Designing a Minibinder Against an Archaeal Transposase: A Worked Example

The target's chain ends in a tryptophan, a broad aromatic side chain that offers a binder a large greasy surface. The protein is a putative transposase from Archaea, possibly one domain of it, and the binder is a minibinder of 73 residues. No laboratory measurement stands behind this account: the structures and the outcomes alike are computed.

Target sequence: MEYKSTRHAKYLCNYHFVWIPKYHRDVLIGDVAEYTKEVLKSIAEELGCEIIALEVMPDHIHLFVNCPPRYSPSYLANYFKGKSARLVLKKFPELRKHTEGKTLYQKLPCINSW
Starting binder sequence: EITLEEFLEKFKEIKKEYDPEKDELMIMIIELPNGNIKVIIEEGGKKYIFKFKSNENLKAFKIAKELIEILSQ

A model of the two together, with the target as the first chain:
């Protein structure tokens, strides 16, 4: 883990997000993996979330975050996933060949189940 | 509400239906302050919602590890 584990106030929520590059491709390697980590850390700071654990593997991302309760899980998932995909594709445009011109990850529909 | 074992069996079935050439898979595991856990899975435009009661032996981290193990197969 690249982040030290911390415990915050009892009113904050913990979320595990797992997502996979489109077509299950092993695109998250080398400089792409490093930049993806940097971007996800920056997004967490923007939202006031604290990363408890972050693993970027060639074919999936596992993000464990402690976040304020004002964010829905669907909002967080789409924000982390969507924004990181845009920034990674902007820095590494050659990846668009592997995604057939689509986004790096498919967006999930919003889920408000409660 | 379901057990971890029942959930993992259902997840394996969802994974069998998953076509990585056409679809995307997203998993959200939410650990609430009271210790209750909710898992939301989005696959191919379908969504599945699973709820677990608070249990000192069942943590979101354990569920995440089990799912990653299955995804790695």
């Amino acid at each position: 883990m690249e982040y030290k584990s911390t415990r915050h106030a009892k009113y904050l929520c913990n979320y595990h997000f797992v997502w996979i590059p489109k077509y299950h491709r092993d695109v998250l390697i080398g400089d792409v993996a490093e930049y993806t980590k940097e971007v996800l850390k920056s997004i967490a700071e923007e939202l006031g979330c604290e990363i408890i654990a972050l693993e970027v593997m060639p074919d999936h991302i596992h993000l464990f975050v402690n976040c304020p309760p004002r964010y829905s899980p669907s909002y967080l998932a789409n924000y982390f996933k969507g924004k990181s995909a845009r920034l990674v594709l902007k820095k590494f445009p050659e990846l668009r060949k592997h995604t057939e011109g689509k986004t790096l990850y498919q967006k999930l529909p919003c889920i408000n189940s409660w | 509400e379901i057990t971890l074992e029942e959930f993992l069996e259902k997840f394996k079935e969802i994974k069998k239906e998953y076509d990585p050439e056409k679809d995307e898979l997203m998993i959200m595991i939410i650990e609430l302050p009271n210790g209750n856990i909710k898992v939301i899975i989005e696959e191919g435009g379908k969504k599945y919602i699973f709820k677990f009661k608070s249990n000192e032996n069942l943590k979101a981290f354990k569920i995440a590890k089990e799912l990653i193990e299955i995804l790695s197969q």

That last residue is Trp114. Close to it in the modelled complex lay a target strand running from Cys13 to Ile20, the helix residues Pro73, Ala77 and Lys81, and a loop from Tyr105 to Ile111. In the starting design, strand 1 of the binder paired its backbone with the target strand: the binder's Ile27, Ile29 and Glu31 hydrogen-bonded with the target's Val18, His16 and Asn14. The binder's Met26, Met28 and Ile30 supplied greasy contacts between those pairings, and its helix 2 lay against the target's His16 and His62. Each trial below made one or more replacements in the best design so far, called the incumbent.

1. Trial 1 combined E24L, I29N and E31S. The set was predicted to be deleterious, and the incumbent stayed. In the incumbent, the binder's Glu24, in the loop before strand 1, formed a salt bridge with the target's Lys81, lay against Gln106 and hydrogen-bonded to the backbone of Lys107. Ile29 and Glu31, both in strand 1, paired with the target's His16 and Asn14. The model could not place the variant with confidence, so its new contacts are unknown. One plausible reason is that leucine, having no charge, could not keep the salt bridge to Lys81.

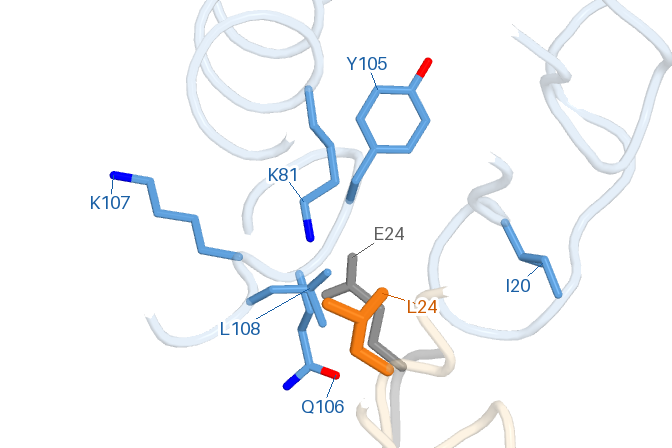
E24L in the binder, laid onto the earlier design's pose, near the target's Ile20, Lys81, Tyr105, Gln106, Lys107 and Leu108; the old side chain is gray, the new one orange and the target's residues blue. Here and below, any dashes link polar atoms that lie close in one sampled model; the discussion ignores those that don't recur across predictions.

2. Trial 2 joined E24W with M28L and I40Y. By the model this variant was less likely to bind than the incumbent, which was kept. Besides the polar contacts of Glu24, the replacements touched Met28 in strand 1, which lay against the target's Phe17 and Pro73, and Ile40 in strand 2, which lay against Trp114. Again no reliable placement emerged. Tryptophan is bulky and uncharged, which probably suited a position beside the target's Lys81 poorly, but the trial cannot separate that from the other two changes.

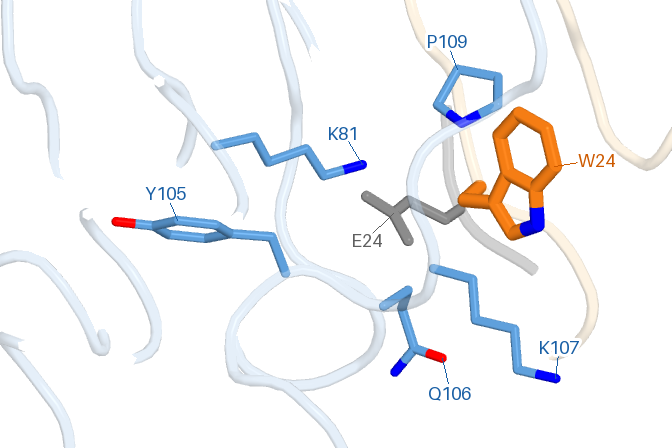
E24W in the binder, with the target's Lys81, Tyr105, Gln106, Lys107 and Pro109.

3. Trial 3 tested E24D, M26V and I27G together. The combination was predicted to be damaging, and the incumbent was unchanged. Aspartate kept the acid at position 24. The binder's Met26 had packed against the target's Trp19, Ala77, Lys81 and Leu108, while Ile27 had paired with Val18 and rested on its side chain. The variant's pose was too uncertain to read. A likely factor was glycine, which has no side chain with which to cover Val18; the contribution of each replacement remained open.

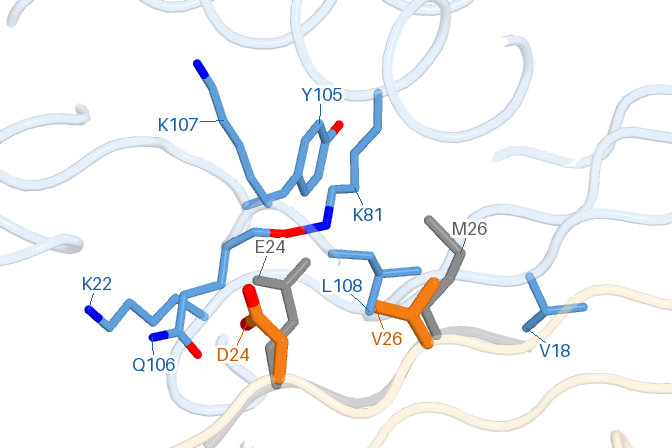
E24D and M26V in the binder, laid onto the earlier design's pose, with the target's Val18, Lys22, Lys81, Tyr105, Gln106, Lys107 and Leu108.

4. Trial 4 brought in E24A, I29S and K38R. It too was predicted to be deleterious, so nothing was carried forward. Glu24 had its salt bridge to the target's Lys81, Ile29 its contact with His16, and Lys38, in strand 2, a contact with Trp114. The model gave no trustworthy position for the variant. Alanine is small and neutral, so the loss of charge beside Lys81 may again have mattered, though I29S also removed a greasy side chain.

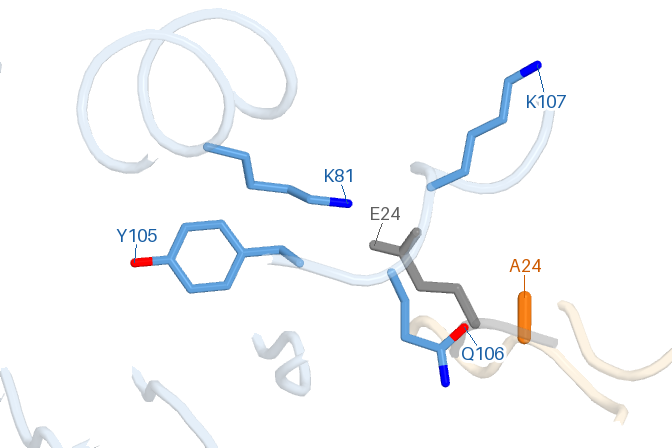
E24A in the binder, with the target's Lys81, Tyr105, Gln106 and Lys107.

5. Trial 5 paired E24D with A60S. The pair was predicted to be advantageous, and both replacements entered the incumbent. The binder's Asp24 kept the salt bridge to the target's Lys81 and the contact with Gln106, but gave up the hydrogen bond to the backbone of Lys107. In helix 2, Ala60 had made only slight contact with the target's His16; Ser60 hydrogen-bonded to it. Elsewhere, the binder's Phe61 gained the target's Phe64 and Ile68 gained Val18, while Lys38 and Ile40 lost Trp114. Serine's polar hydroxyl probably helped at His16, but the two changes were not tested apart. The result also suggests that E24D was not the main fault in trial 3.

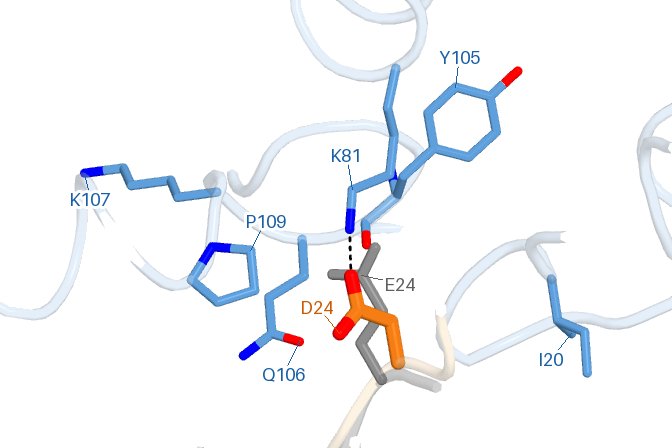
E24D in the binder, with the target's Ile20, Lys81, Tyr105, Gln106, Lys107 and Pro109.

6. Trial 6 made three loop replacements, Y18F, P20R and D23N. Together they were predicted to be strongly beneficial, and all three were carried forward. Tyr18 had only grazed the target's Ile20, and Phe18 held no steady contact. Pro20 had paired its backbone with the target's Tyr23; Arg20 kept that pairing, and its side chain added hydrogen bonds to the backbone of Ile20 and Pro21 and lay against Ile20 and Tyr23. Asn23 made only light contact with Lys22 and Gln106. Nearby, the binder's Asp24 gained a side-chain hydrogen bond to the backbone of the target's Lys22, and Leu25 paired with Ile20. Arginine's long, polar side chain offers the clearest explanation, though the trial did not isolate it.

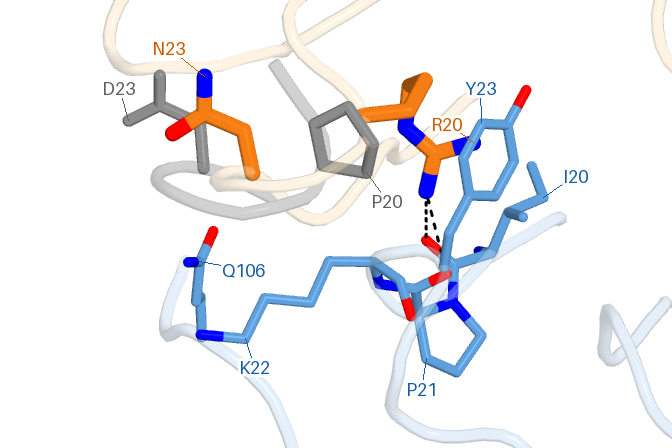
P20R and D23N in the binder, with the target's Ile20, Pro21, Lys22, Tyr23 and Gln106.

7. Trial 7 changed two recently altered positions, with D24Y and S60Q. The variant was far less likely to bind, by the model, and the incumbent stood. Asp24 had hydrogen-bonded through its side chain to the backbone of the target's Lys22 and Gln106; Tyr24 instead lay against Lys81 and Ser113. At position 60, glutamine kept the hydrogen bond to the target's His16 and also packed against it. The contacts therefore point towards position 24, where the larger, uncharged tyrosine did not reproduce the acid's polar contacts.

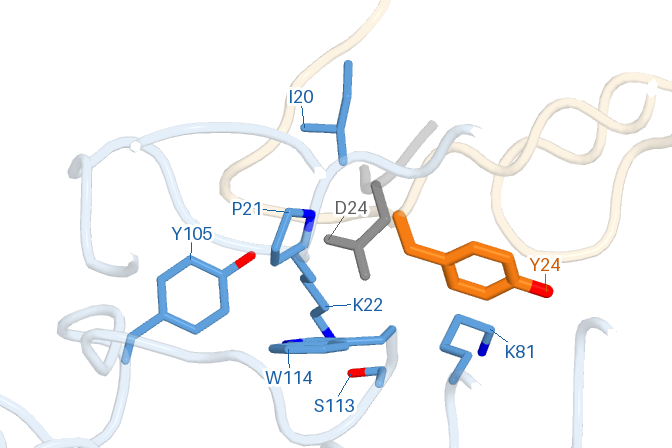
D24Y in the binder, with the target's Ile20, Pro21, Lys22, Lys81, Tyr105, Ser113 and Trp114.

8. Trial 8 carried E21D, A64S and I68V. This set was predicted to be severely damaging and was set aside. The loop residue at position 21 grazed the target's Lys22, Tyr23 and His24 both before and after. In helix 2, Ser64 kept Ala64's contact with the target's His16 and added a hydrogen bond. Ile68, however, had packed against the target's Val18, His60 and His62, whereas Val68 only brushed His62. Valine's smaller side chain may have left that surface poorly filled, although the replacements came as a group.

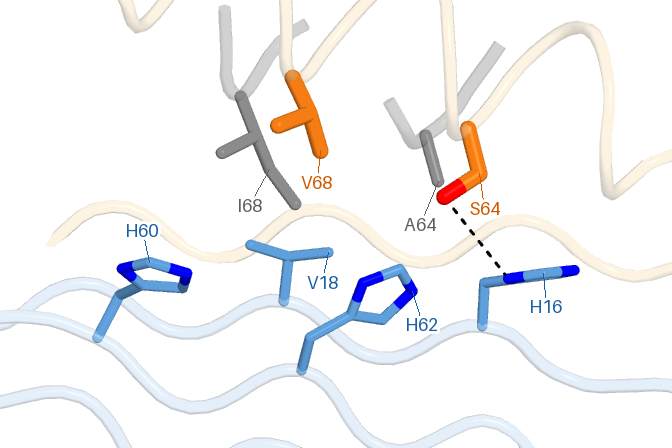
A64S and I68V in the binder, with the target's His16, Val18, His60 and His62.

9. Trial 9 introduced K22S, I30L and P33E. The prediction was heavily deleterious, and the incumbent remained. The backbone of the binder's Lys22 had hydrogen-bonded to the target's Gln106; Ser22 made only light contact there. In strand 1, Leu30 kept Ile30's contacts with the target's Tyr15 and Pro73 and added Trp114. Just after the strand, Pro33 had rested on Cys13, but Glu33 found no steady partner. A charged glutamate was probably a poor substitute for a greasy contact, yet the loss at Lys22 could have contributed too.

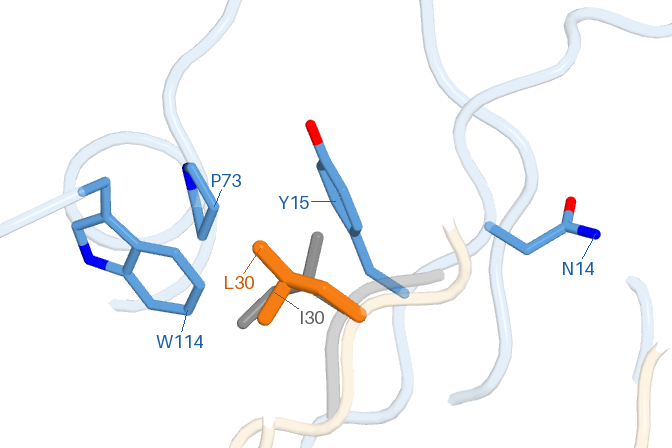
I30L in the binder, with the target's Asn14, Tyr15, Pro73 and Trp114.

10. Trial 10 applied F61T and S72R, both in helix 2. The two were predicted to be beneficial, and both joined the incumbent. Phe61 had packed against the target's His16, His62 and Phe64; the smaller Thr61 kept His16 and Phe64 but lost His62. Ser72 had no steady contact, whereas Arg72 formed a salt bridge with the target's Asp59. Attraction between opposite charges is the simplest explanation for the gain, but the effect of F61T alone is unknown.

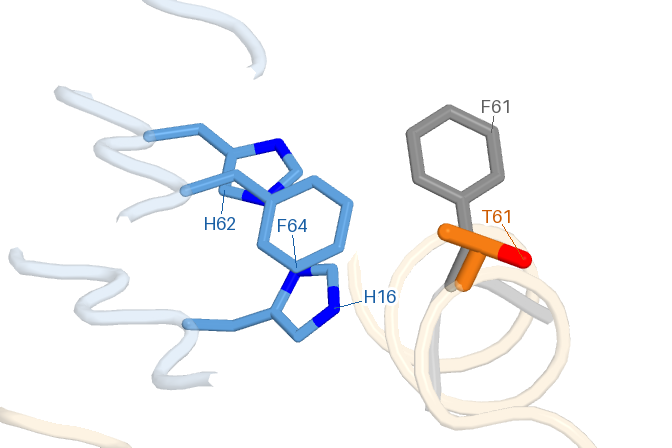
F61T in the binder, with the target's His16, His62 and Phe64.

11. Trial 11 tried F7L and L71I. They were predicted to be neutral, and the incumbent was kept. Position 7, in helix 1, touched nothing steadily on the target with either residue. In helix 2, Ile71 packed against the target's Ile20 just as Leu71 had, as expected for greasy side chains of equal size. Farther off, the binder's Asp24 exchanged its side-chain hydrogen bonds to the backbone of Lys22 and Gln106 for a salt bridge with the target's Lys81, with no clear net effect.

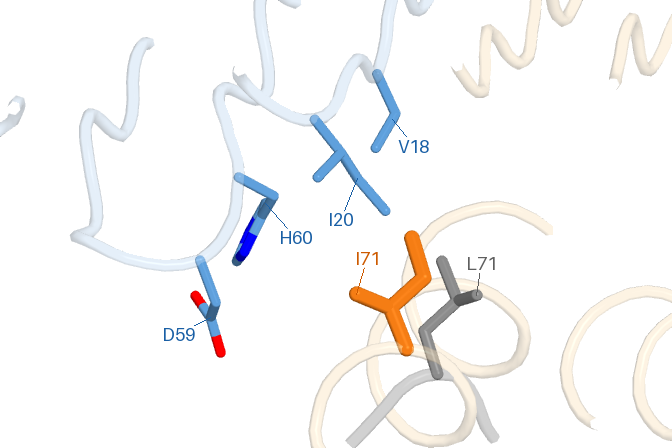
L71I in the binder, with the target's Val18, Ile20, Asp59 and His60.

12. Trial 12 put L32Y together with K51P. The outcome was predicted to be about even, so neither was adopted. At the end of strand 1, Leu32 had packed against the target's Trp114; Tyr32 only skimmed Cys13. Position 51, in strand 3, had no steady contact before or after. The binder's Lys22 and Asp24 also lost hydrogen bonds with Gln106, while Met26 and Met28 gained the target's Ala77. The contacts do not show why these losses cost so little.

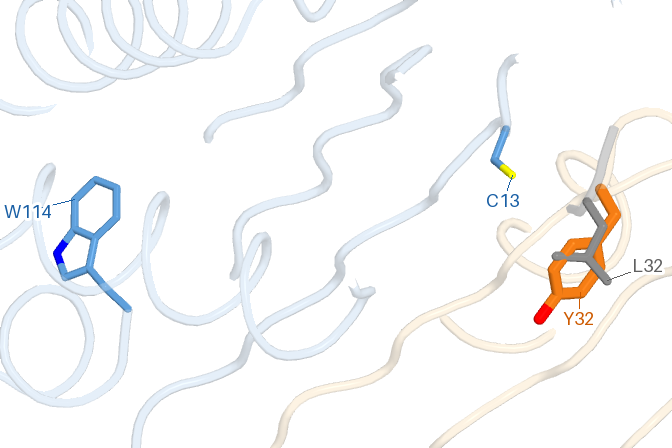
L32Y in the binder, with the target's Cys13 and Trp114.

13. Trial 13 set R20E beside I27V. The pair was predicted to be greatly damaging, and the incumbent held. Arg20 had hydrogen-bonded to the backbone of the target's Ile20 and packed against that residue; Glu20 made no steady contact. Val27 preserved the backbone pairing with Val18. Asp24 also lost its side-chain hydrogen bond to the backbone of Lys22. Glutamate is shorter than arginine and oppositely charged, which probably explains the empty place at position 20, but I27V was not tested alone.

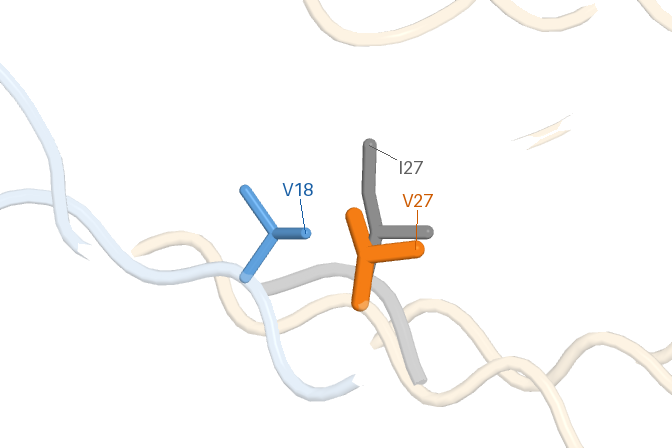
I27V in the binder, with the target's Val18.

14. Trial 14 replaced three residues through D24N, L25A and E42Y. The variant was predicted to be deleterious, and the incumbent stayed in place. Asn24 lay against the target's Pro21 and Lys22 but lost the hydrogen bonds that Asp24 had made with Lys22 and Gln106. Ala25 kept its backbone pairing with Ile20 but no longer packed against it. In strand 2, Glu42 had rested on Leu108 and Pro109, while Tyr42 barely reached Ser113. Alanine's small size plausibly explains the loss at Ile20; how much each replacement cost is unresolved.

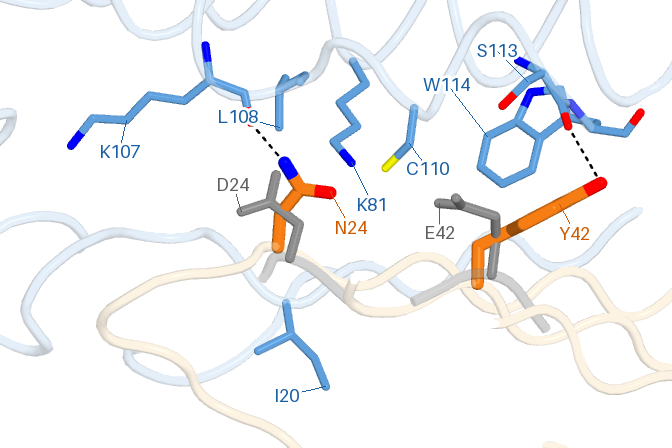
D24N and E42Y in the binder, with the target's Ile20, Lys81, Lys107, Leu108, Cys110, Ser113 and Trp114.

15. Trial 15 altered neighbours at the end of strand 1, L32F and P33M. The pair was predicted to be profoundly damaging, and the incumbent was retained. Phe32 lost Leu32's contact with the target's Trp114 and gained a backbone pairing with Asn14. Pro33 had packed against Lys10, Tyr11, Leu12 and Cys13; Met33 kept only Cys13. The whole binder also shifted, and its Phe18 and Glu21 formed new backbone hydrogen bonds to the target's Lys22. With so much moving at once, the contacts do not single out a cause.

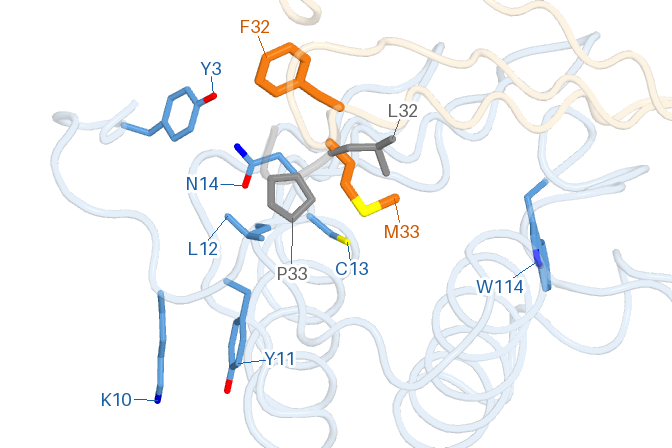
P33M and L32F in the binder, with the target's Tyr3, Lys10, Tyr11, Leu12, Cys13, Asn14 and Trp114.

16. Trial 16 coupled R20F with M26Y. By the model, this variant was much less likely to bind, and the incumbent was not replaced. Phe20 lay against the target's His24 and lost Arg20's contacts with Ile20. Tyr26 kept Met26's contacts with Trp19 and Leu108 but lost those with Phe17 and Lys81. Phenylalanine's side chain cannot form the hydrogen bonds that arginine made, a probable part of the cost, though M26Y may have added to it.

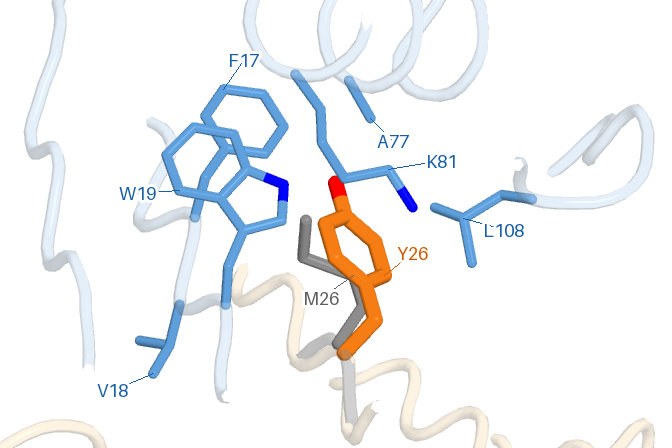
M26Y in the binder, with the target's Phe17, Val18, Trp19, Ala77, Lys81 and Leu108.

The overall best was the incumbent established in trial 10, which carries Y18F, P20R, D23N, E24D, A60S, F61T and S72R. It was predicted to be far better than the starting design, with a confidently modelled interface.

Final binder sequence: EITLEEFLEKFKEIKKEFDREKNDLMIMIIELPNGNIKVIIEEGGKKYIFKFKSNENLKSTKIAKELIEILRQ

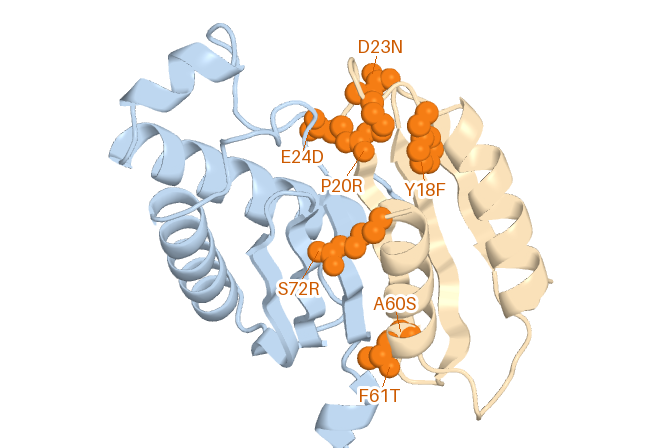
The whole final complex, with the target in pale blue, the binder in pale orange and the side chains that differ from the start shown as orange spheres.

What this target wants from a binder, so far as the predictions show, is a strand beside its own strand from Asn14 to Ile20. Binder positions 25, 27, 29 and 31 carry that pairing. The predictions favor greasy residues at 25, 27 and 29; sets containing alanine, glycine, asparagine or serine there fared worse. Methionine at 26 and 28 and isoleucine at 30 serve the greasy surface around the target's Phe17, Trp19, Pro73 and Trp114.

Around this core, the predictions favor an acid at position 24, preferably aspartate, since every set with an uncharged residue there fared worse. They favor arginine at 20, where both glutamate and phenylalanine appeared in heavily damaging pairs. In helix 2, a polar residue at 60 suits His16, isoleucine at 68 covers Val18 and the two histidines, and arginine at 72 can meet Asp59. Proline at 33 is best kept, as sets with glutamate or methionine did badly. Positions 7, 51 and 71 seem more forgiving, at least for the replacements tried, while position 32 tolerated tyrosine but gave an unclear answer with phenylalanine.

Most of these lessons come from replacements made together, so they are best read as leads to test one at a time. The things to avoid are losing the acid at 24, putting small or polar residues into the pairing strand, and trimming the greasy contacts of helix 2 at position 68.